Engineer: The target is a DUF3077 domain-containing protein from Pseudomonas, possibly one domain of a longer chain, and the binder is a nanobody.
Target sequence: MSFDDSEPVDNANHVAVLQVELATTLLRREWKKVLQAIERAPNQKMLVHTASVAHGFALGLLAGEIITTRGYQAMTALISKAELMMHAELSSKSK
Starting nanobody: QVKLEESGGGLVQAGRSLRLSCAASEHLSSLRTMGWFRQAPGKERESVAVINVGNDATSYADSVKGRFTISRDNAKKTLYLQMNSLKPEDTAVYYCAAISRDPSQPPSWGQGTQVTVSS

Predicted structure:
């Protein structure tokens, strides 16, 4: 059966892709840290900061050929989801 | 700051389809992230679908995977949510949201559009 990494609607396995591509304990730990920082942002300013750091981390790994385009898409999808979820949560608190 | 306006909500029968639109006041290239959220009465707001504008990477809630599709049209400055095989559980107010690439811009939300799915 064909490998279908080009169909984003059916690719719910972003976590699984990254488990394969992040080959070292250090890479997996630092990835977890940047993602968790977004989820723990205490305000909108820190949300912007932590999301920017996470995007820079993902872009740096892509540019260094440590992850593939598929890994990069998986990272940016997870970052974007965390960013908007925290955005929504912080916005509802301000009401 | 980008302004967002949702449209396309309404009352539909279960099993049918509906397409939501979110018109943005700026070119989508000025945005980092867009997405759809929903809130049903008595429930917390939840993420439905999110897209990274730079590379179109997407993420979906498990409850809508395979039924809903997020997409965008840069020329029309519009984000879409195609909702197929609708269920009564999809009944909610649907919100469009965006985060600007400019970190000095506050986050943007639309006013919401009601989707009601009857059995």
């Amino acid at each position: 059966m064909s490998f279908d990494d080009s169909e984003p609607v059916d690719n719910a396995n972003h976590v699984a892709v990254l488990q394969v591509e992040l080959a070292t304990t250090l890479l997996r730990r630092e990835w977890k840290k940047v993602l968790q920082a977004i989820e723990r942002a205490p305000n909108q300013k820190m949300l912007v900061h932590t999301a920017s750091v996470a995007h820079g981390f993902a872009l740096g790994l892509l540019a260094g050929e440590i992850i593939t385009t598929r890994g990069y898409q998986a990272m940016t999808a997870l970052i974007s989801k965390a960013e908007l979820m925290m955005h929504a949560e912080l916005s509802s608190k301000s009401k | 700051q980008v302004k967002l306006e949702e449209s396309g909500g309404g009352l539909v029968q279960a099993g049918r389809s509906l397409r939501l639109s979110c018109a943005a006041s700026e070119h989508l290239s000025s945005l980092r992230t867009m997405g759809w959220f929903r809130q049903a009465p008595g429930k917390e707001r939840e993420s439905v679908a999110v897209i990274n504008v730079g590379n179109d990477a997407t993420s979906y809630a498990d409850s809508v995977k395979g039924r809903f599709t997020i997409s965008r049209d840069n020329a029309k400055k519009t984000l879409y949510l195609q909702m197929n095989s609708l269920k009564p559980e999809d009944t909610a107010v649907y919100y469009c949201a965006a985060i600007s690439r400019d970190p000095s811009q506050p986050p943007s939300w639309g006013q919401g559009t009601q989707v009601t799915v009857s059995s």
How does the starting design sit?

Analyst: It lies mainly against helices of the target. Numbering each chain sequentially, CDR2 covers the target's Q73, T76, A77, S80 and K81. CDR3, with framework residue W109, covers the target's Q44, E83, L84 and H87. In CDR1, R32 rests on the target's H55 and forms a salt bridge with its E83. These structures and outcomes are all computed, not measured, so real binding could differ from what is said here. Each step is compared with the parent sequence, which changes only when a step is predicted to improve on it.

Engineer: The first step pairs R to P at position 32, in CDR1, with I to V at position 99, in CDR3. Statement: together they would impair predicted recognition of the target. True?

Analyst: True, predicted recognition is heavily impaired, and the parent sequence stays. R32 contacts the target's S52, H55 and E83, while I99 lies against its E83, L84 and H87. With both mutations the model settles on no reliable placement. Proline cannot replace arginine's positive charge near E83, which may contribute, but the pair doesn't show which mutation matters more.

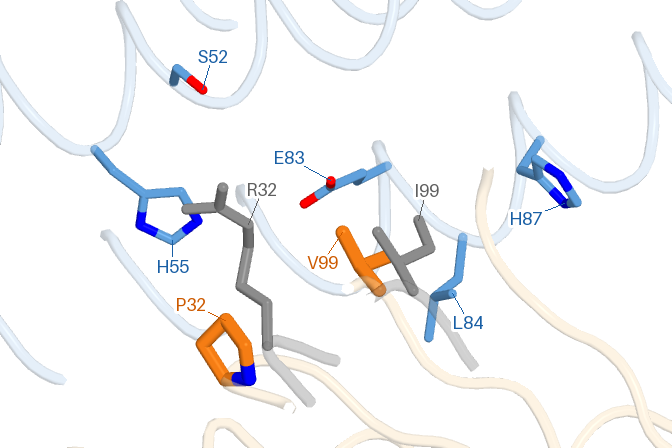
Close-up of R to P at position 32 and I to V at position 99, near the target's S52, H55, E83, L84 and H87; old side chains are gray, new ones orange and target residues blue. Throughout, dashed lines are the polar contacts of just the one model drawn; the description keeps to bonds found in a majority of the models.

Engineer: Next come two CDR2 mutations, N to R at position 52 and A to N at position 57. What do they do to the binder's predicted affinity?

Analyst: They lower it, by a large predicted margin, so neither is kept. N52 hydrogen-bonds to the target's S80, and A57 nestles against its Q73 and A77. The changed pair has no dependable modelled pose. Arginine is much longer than asparagine and charged, so it may not fit the space N52 occupies, though the effect of A57 can't be separated.

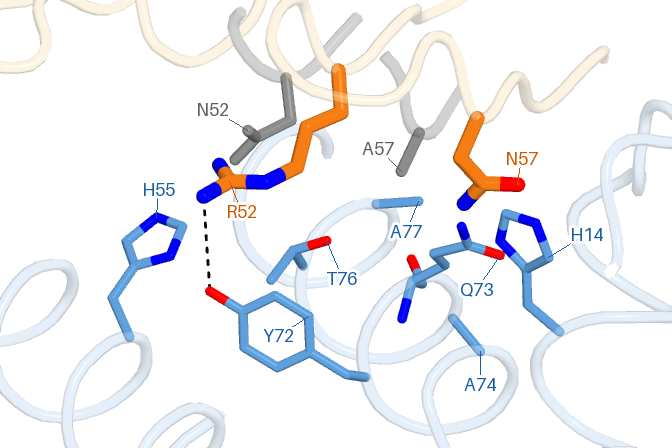
Close-up of N to R at position 52 and A to N at position 57, with the target's H14, H55, Y72, Q73, A74, T76 and A77.

Engineer: This step combines S to R at position 59, in CDR2, with S to D at position 108, in CDR3. What's the predicted binding outcome?

Analyst: No meaningful shift is predicted, and the parent sequence stays. S59 sits against the target's K81. R59 reaches more, touching N11, L78 and K81 and hydrogen-bonding to H14, but it also brings a positive charge close to positive K81. That repulsion may offset the extra contacts. S108 only brushes the target's H87, and D108 finds no steady partner. Nearby, Y60's backbone gains a hydrogen bond to N11 while T58's backbone loses one to H14.

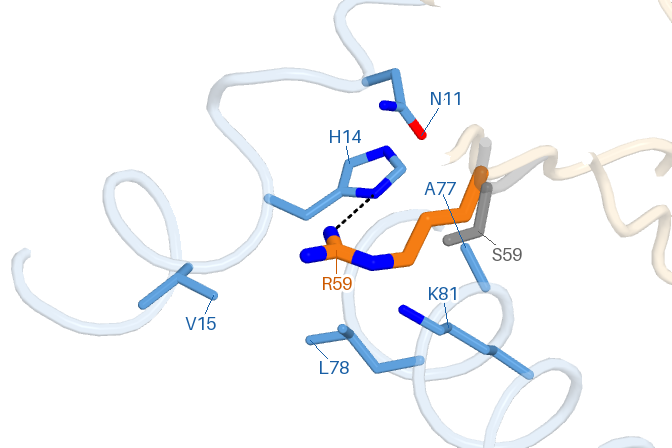
Close-up of S to R at position 59, with the target's N11, H14, V15, A77, L78 and K81.

Engineer: Position 59 again, now S to I, together with I to V at position 99. Statement: this would impair predicted recognition. True?

Analyst: Not true; recognition is predicted to improve, and both mutations enter the parent sequence. S59 touches the target's K81, whereas I59 rests on its A77 and L78. A greasy side chain probably suits those nonpolar neighbors better than serine does. V99 keeps L84 but gives up E83 and H87, and a few contacts from S47, A57 and T58 also go. The gain belongs to the pair, since neither mutation is tested alone.

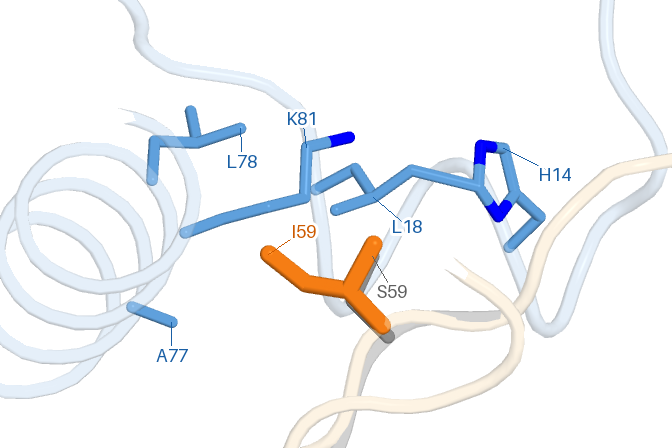
Close-up of S to I at position 59, with the old binder laid onto the new pose and the target's H14, L18, A77, L78 and K81 shown.

Engineer: From that parent sequence, N to V at position 55, in CDR2, joins P to E at position 106, in CDR3. What do they do to predicted affinity?

Analyst: They raise it, and both carry forward. Position 55 lies against the target's Q73 before and after, so its contacts explain little. Position 106 changes more: P106 only grazes the target's H87, while E106 hydrogen-bonds to H87 and also covers Q44. A polar, acidic side chain plausibly suits that spot, but the binder also shifts its pose, and the two mutations aren't separated.

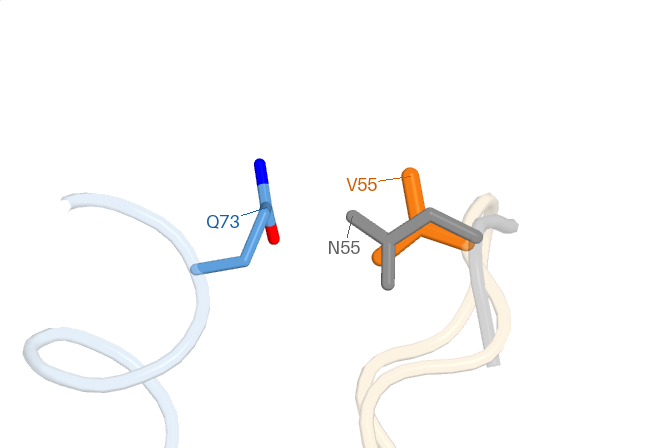
Close-up of N to V at position 55, beside the target's Q73.

Engineer: Now I to V at position 59 and E to R at position 106. What's the predicted binding outcome?

Analyst: A large predicted reduction; the parent sequence keeps I59 and E106. V59 still touches the target's A77 but trades L78 for K81. R106 loses the hydrogen bond to H87 and is left with a glancing touch on Q44. Reversing the charge at 106 may be costly, though the smaller side chain at 59 could contribute. The pose moves too, and N52 loses its hydrogen bond to Q73's backbone and its contact with A77.

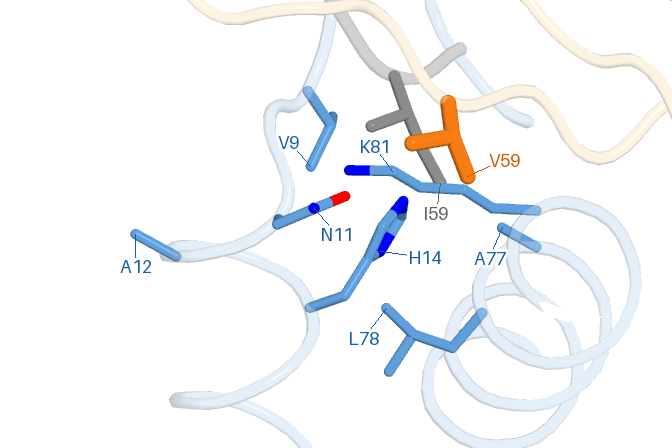
Close-up of I to V at position 59, with the target's V9, N11, A12, H14, A77, L78 and K81.

Engineer: Two CDR2 mutations follow, V to A at position 50 and N to R at position 52. Statement: they would impair predicted recognition. True?

Analyst: True, with a large predicted loss, so the parent sequence stays. V50 lies against the target's K81. N52 now hydrogen-bonds to Q73, through both its backbone and side chain, and to T76, while touching A77. The variant gets no trustworthy pose. Arginine at 52 again accompanies a heavy loss, perhaps because of its size and charge, but alanine's smaller surface at 50 may also matter.

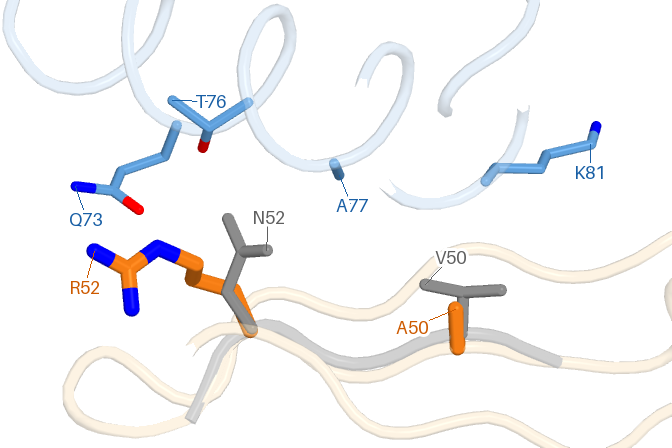
Close-up of V to A at position 50 and N to R at position 52, with the variant laid onto the earlier design's pose and the target's Q73, T76, A77 and K81 shown.

Engineer: What do R to Y at position 32 and V to E at position 50 do to predicted affinity?

Analyst: They lower it sharply, by prediction, and neither is kept. In the parent sequence R32 rests on the target's H55 and V50 on its K81. The variant has no dependable modelled placement. Charge alone would make glutamate near K81 look attractive, so the contacts don't explain this result.

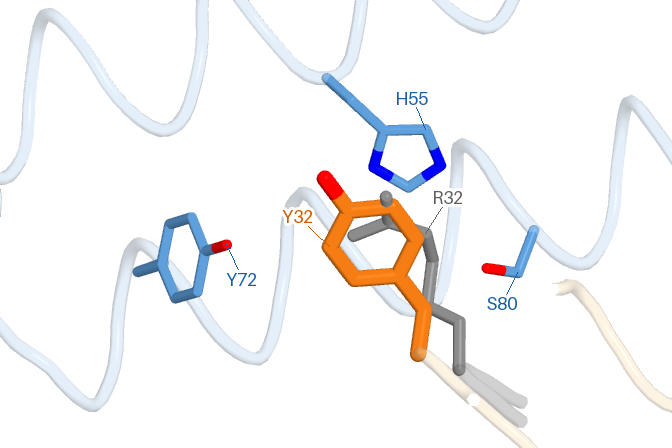
Close-up of R to Y at position 32, with the target's H55, Y72 and S80.

Engineer: In CDR3, A to P at position 98 comes with E to T at position 106. What's the predicted binding outcome?

Analyst: A large predicted reduction, leaving the parent sequence unchanged. A98 has only a light touch on the target's L84, while E106 covers Q44 and hydrogen-bonds to H87. No reliable pose emerges for the pair. Threonine is shorter than glutamate and uncharged, so it may not replace that contact, but proline's stiffness at 98 could be just as important.

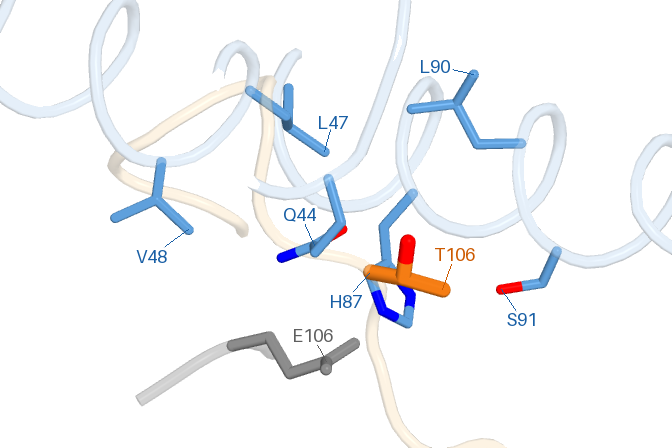
Close-up of E to T at position 106, with the variant laid onto the earlier design's pose and the target's Q44, L47, V48, H87, L90 and S91 shown.

Engineer: Next, V to S at position 99 and P to T at position 107, both in CDR3. Statement: they would impair predicted recognition. True?

Analyst: True, and the predicted impairment is large; the parent sequence stays. V99 covers the target's L84, but S99 instead hydrogen-bonds to E83. P107 spans E83, L84 and H87, while T107 keeps only H87, adding a backbone hydrogen bond there. Losing nonpolar cover over L84 may hurt. The pose also shifts, and N52 loses its hydrogen bonds to Q73 and T76.

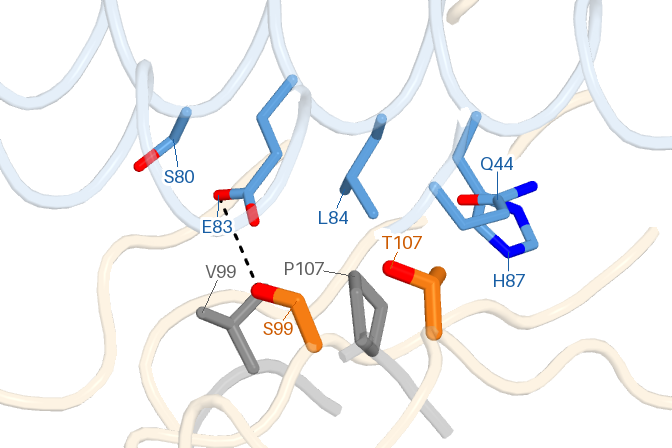
Close-up of V to S at position 99 and P to T at position 107, with the target's Q44, S80, E83, L84 and H87.

Engineer: What do E to L at position 106 and P to K at position 107 do to predicted affinity?

Analyst: They lower it plainly, by prediction, so both are dropped. L106 loses the hydrogen bond to the target's H87 and merely grazes Q44. K107 keeps P107's contacts with E83, L84 and H87 and adds a salt bridge to E83. That new charge pair apparently doesn't make up for the other changes, which include N52 losing a hydrogen bond to Q73's side chain.

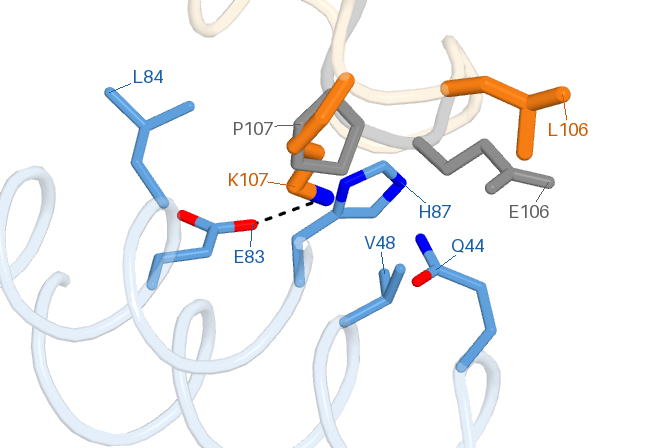
Close-up of E to L at position 106 and P to K at position 107, with the target's Q44, V48, E83, L84 and H87.

Engineer: Positions 99 and 107 again, with V to Q and P to V. What's the predicted binding outcome?

Analyst: A large predicted reduction, and the parent sequence holds. Q99 hydrogen-bonds to the target's E83 and lies against it, but no longer covers L84. V107 keeps L84 and H87 and loses E83. As with serine, a polar side chain at 99 may serve L84 poorly, although position 107 changes in both steps. N52 also loses its hydrogen bonds to Q73 and its contact with A77 as the pose moves.

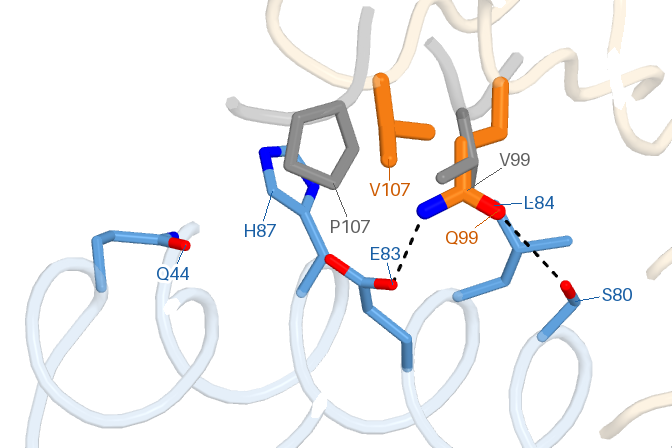
Close-up of V to Q at position 99 and P to V at position 107, with the target's Q44, S80, E83, L84 and H87.

Engineer: Now N to Q at position 52 and V to I at position 99. Statement: they would impair predicted recognition. True?

Analyst: Not true; recognition is predicted to improve, and both join the parent sequence, returning position 99 to its starting residue. N52 bonds to the target's Q73 and T76. Q52 bonds to T76, through both backbone and side chain, and to S80, still touching A77. I99 covers S80, E83 and L84, where V99 covers only L84. The longer polar side chain and the larger greasy one may both help, but the pair can't divide the credit.

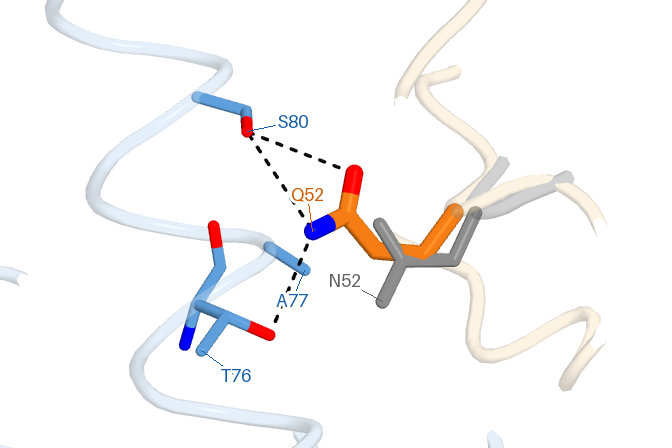
Close-up of N to Q at position 52, with the old binder laid onto the new pose and the target's T76, A77 and S80 shown.

Engineer: What do V to N at position 55 and P to L at position 107 do to predicted affinity?

Analyst: They lower it by a large predicted margin, and the parent sequence stays. N55 exchanges contact with the target's Q73 for a hydrogen bond to T76. L107 keeps H87 and gains A88, but loses L84. R32 even regains a salt bridge with E83, while Q52 loses its hydrogen bond to T76's backbone. With gains and losses mixed and the pose shifted, the contacts don't clearly explain so large a drop.

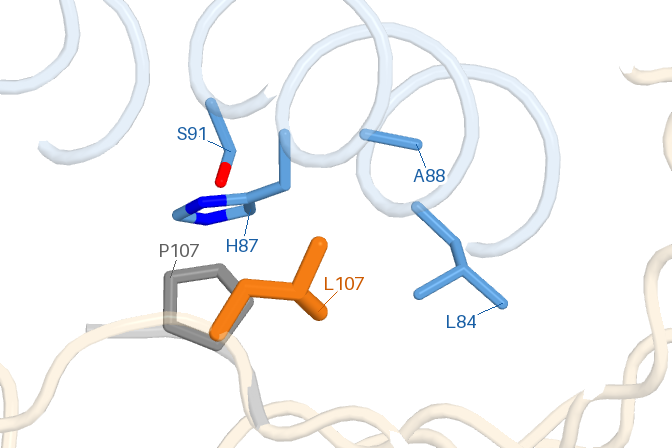
Close-up of P to L at position 107, with the old binder laid onto the new pose and the target's L84, H87, A88 and S91 shown.

Engineer: In CDR2, A to V at position 57 accompanies T to A at position 58. What's the predicted binding outcome?

Analyst: No meaningful shift is predicted, so the parent sequence is kept. Both A57 and V57 lie against the target's Q73. T58 lightly touches V9 and H14, and A58 only V17. With so little changing at the interface, a flat result seems reasonable.

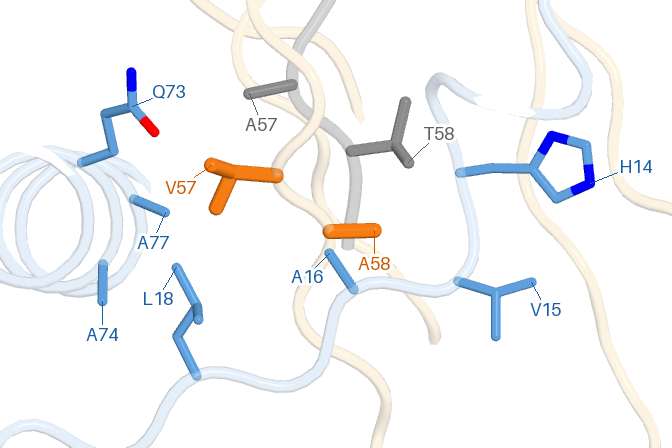
Close-up of A to V at position 57 and T to A at position 58, with the target's H14, V15, A16, L18, Q73, A74 and A77.

Engineer: T to L at position 33, in CDR1, comes with I to T at position 59. Statement: they would impair predicted recognition. True?

Analyst: True, recognition is heavily impaired by prediction, and neither mutation is kept. L33 still touches the target's S80 but loses T33's hydrogen bond to it. I59 covers L18, A77 and L78; T59 has only a faint touch on H14. Losing that greasy contact may weigh heavily, though the pair doesn't isolate it. The pose shifts, and Q52 also loses hydrogen bonds to T76's backbone and to S80.

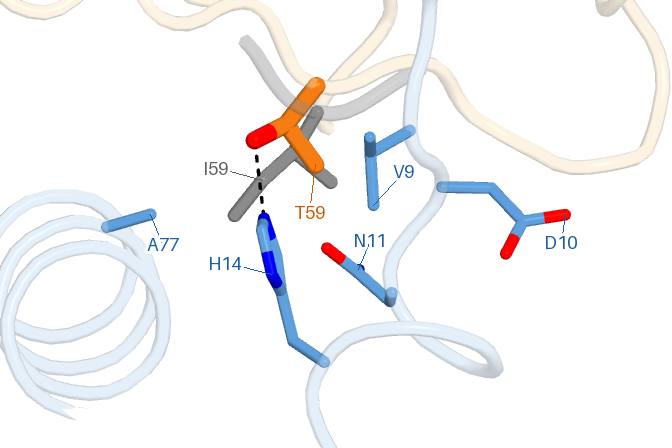
Close-up of I to T at position 59, with the old binder laid onto the new pose and the target's V9, D10, N11, H14 and A77 shown.

Engineer: Which design stands as the best overall?

Analyst: The parent sequence with Q52, V55, I59 and E106, predicted to bind far better than the starting design.
Best design: QVKLEESGGGLVQAGRSLRLSCAASEHLSSLRTMGWFRQAPGKERESVAVIQVGVDATIYADSVKGRFTISRDNAKKTLYLQMNSLKPEDTAVYYCAAISRDPSQEPSWGQGTQVTVSS

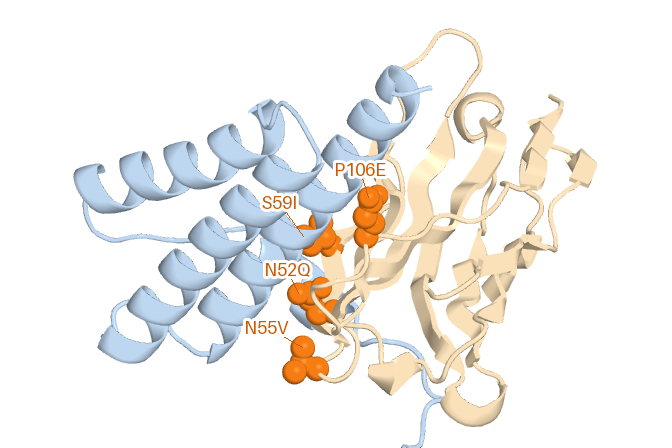
The whole final complex, with the target in pale blue, the binder in pale orange and the side chains that differ from the start as orange spheres.

Engineer: So what does this target want from a binder?

Analyst: The predictions favor a greasy side chain at 59, over the target's L18, A77 and L78. Isoleucine arrives with a gain, arginine is neutral, and valine and threonine accompany losses. At 52 they favor a polar, uncharged side chain that can bond to T76 and S80; arginine fails there twice.

In CDR3, they favor a nonpolar residue at 99 to cover L84. Isoleucine and valine both appear in improved designs, while serine and glutamine appear only in losses. Glutamate at 106 suits H87 and Q44 better than arginine, threonine or leucine seems to, and proline at 107 outlasts threonine, lysine, valine and leucine.

Valine at 55 is favored over asparagine, though its contacts don't say why. Keeping R32, T33 and V50 is the cautious choice, since every step that changes one of them is predicted to lose. Position 57 tolerates valine. The things to avoid are arginine at 52, polar residues at 99, and judging a mutation by one new hydrogen bond or salt bridge, because several losing steps gain one. Every step changes two positions, so these remain leanings, not isolated effects.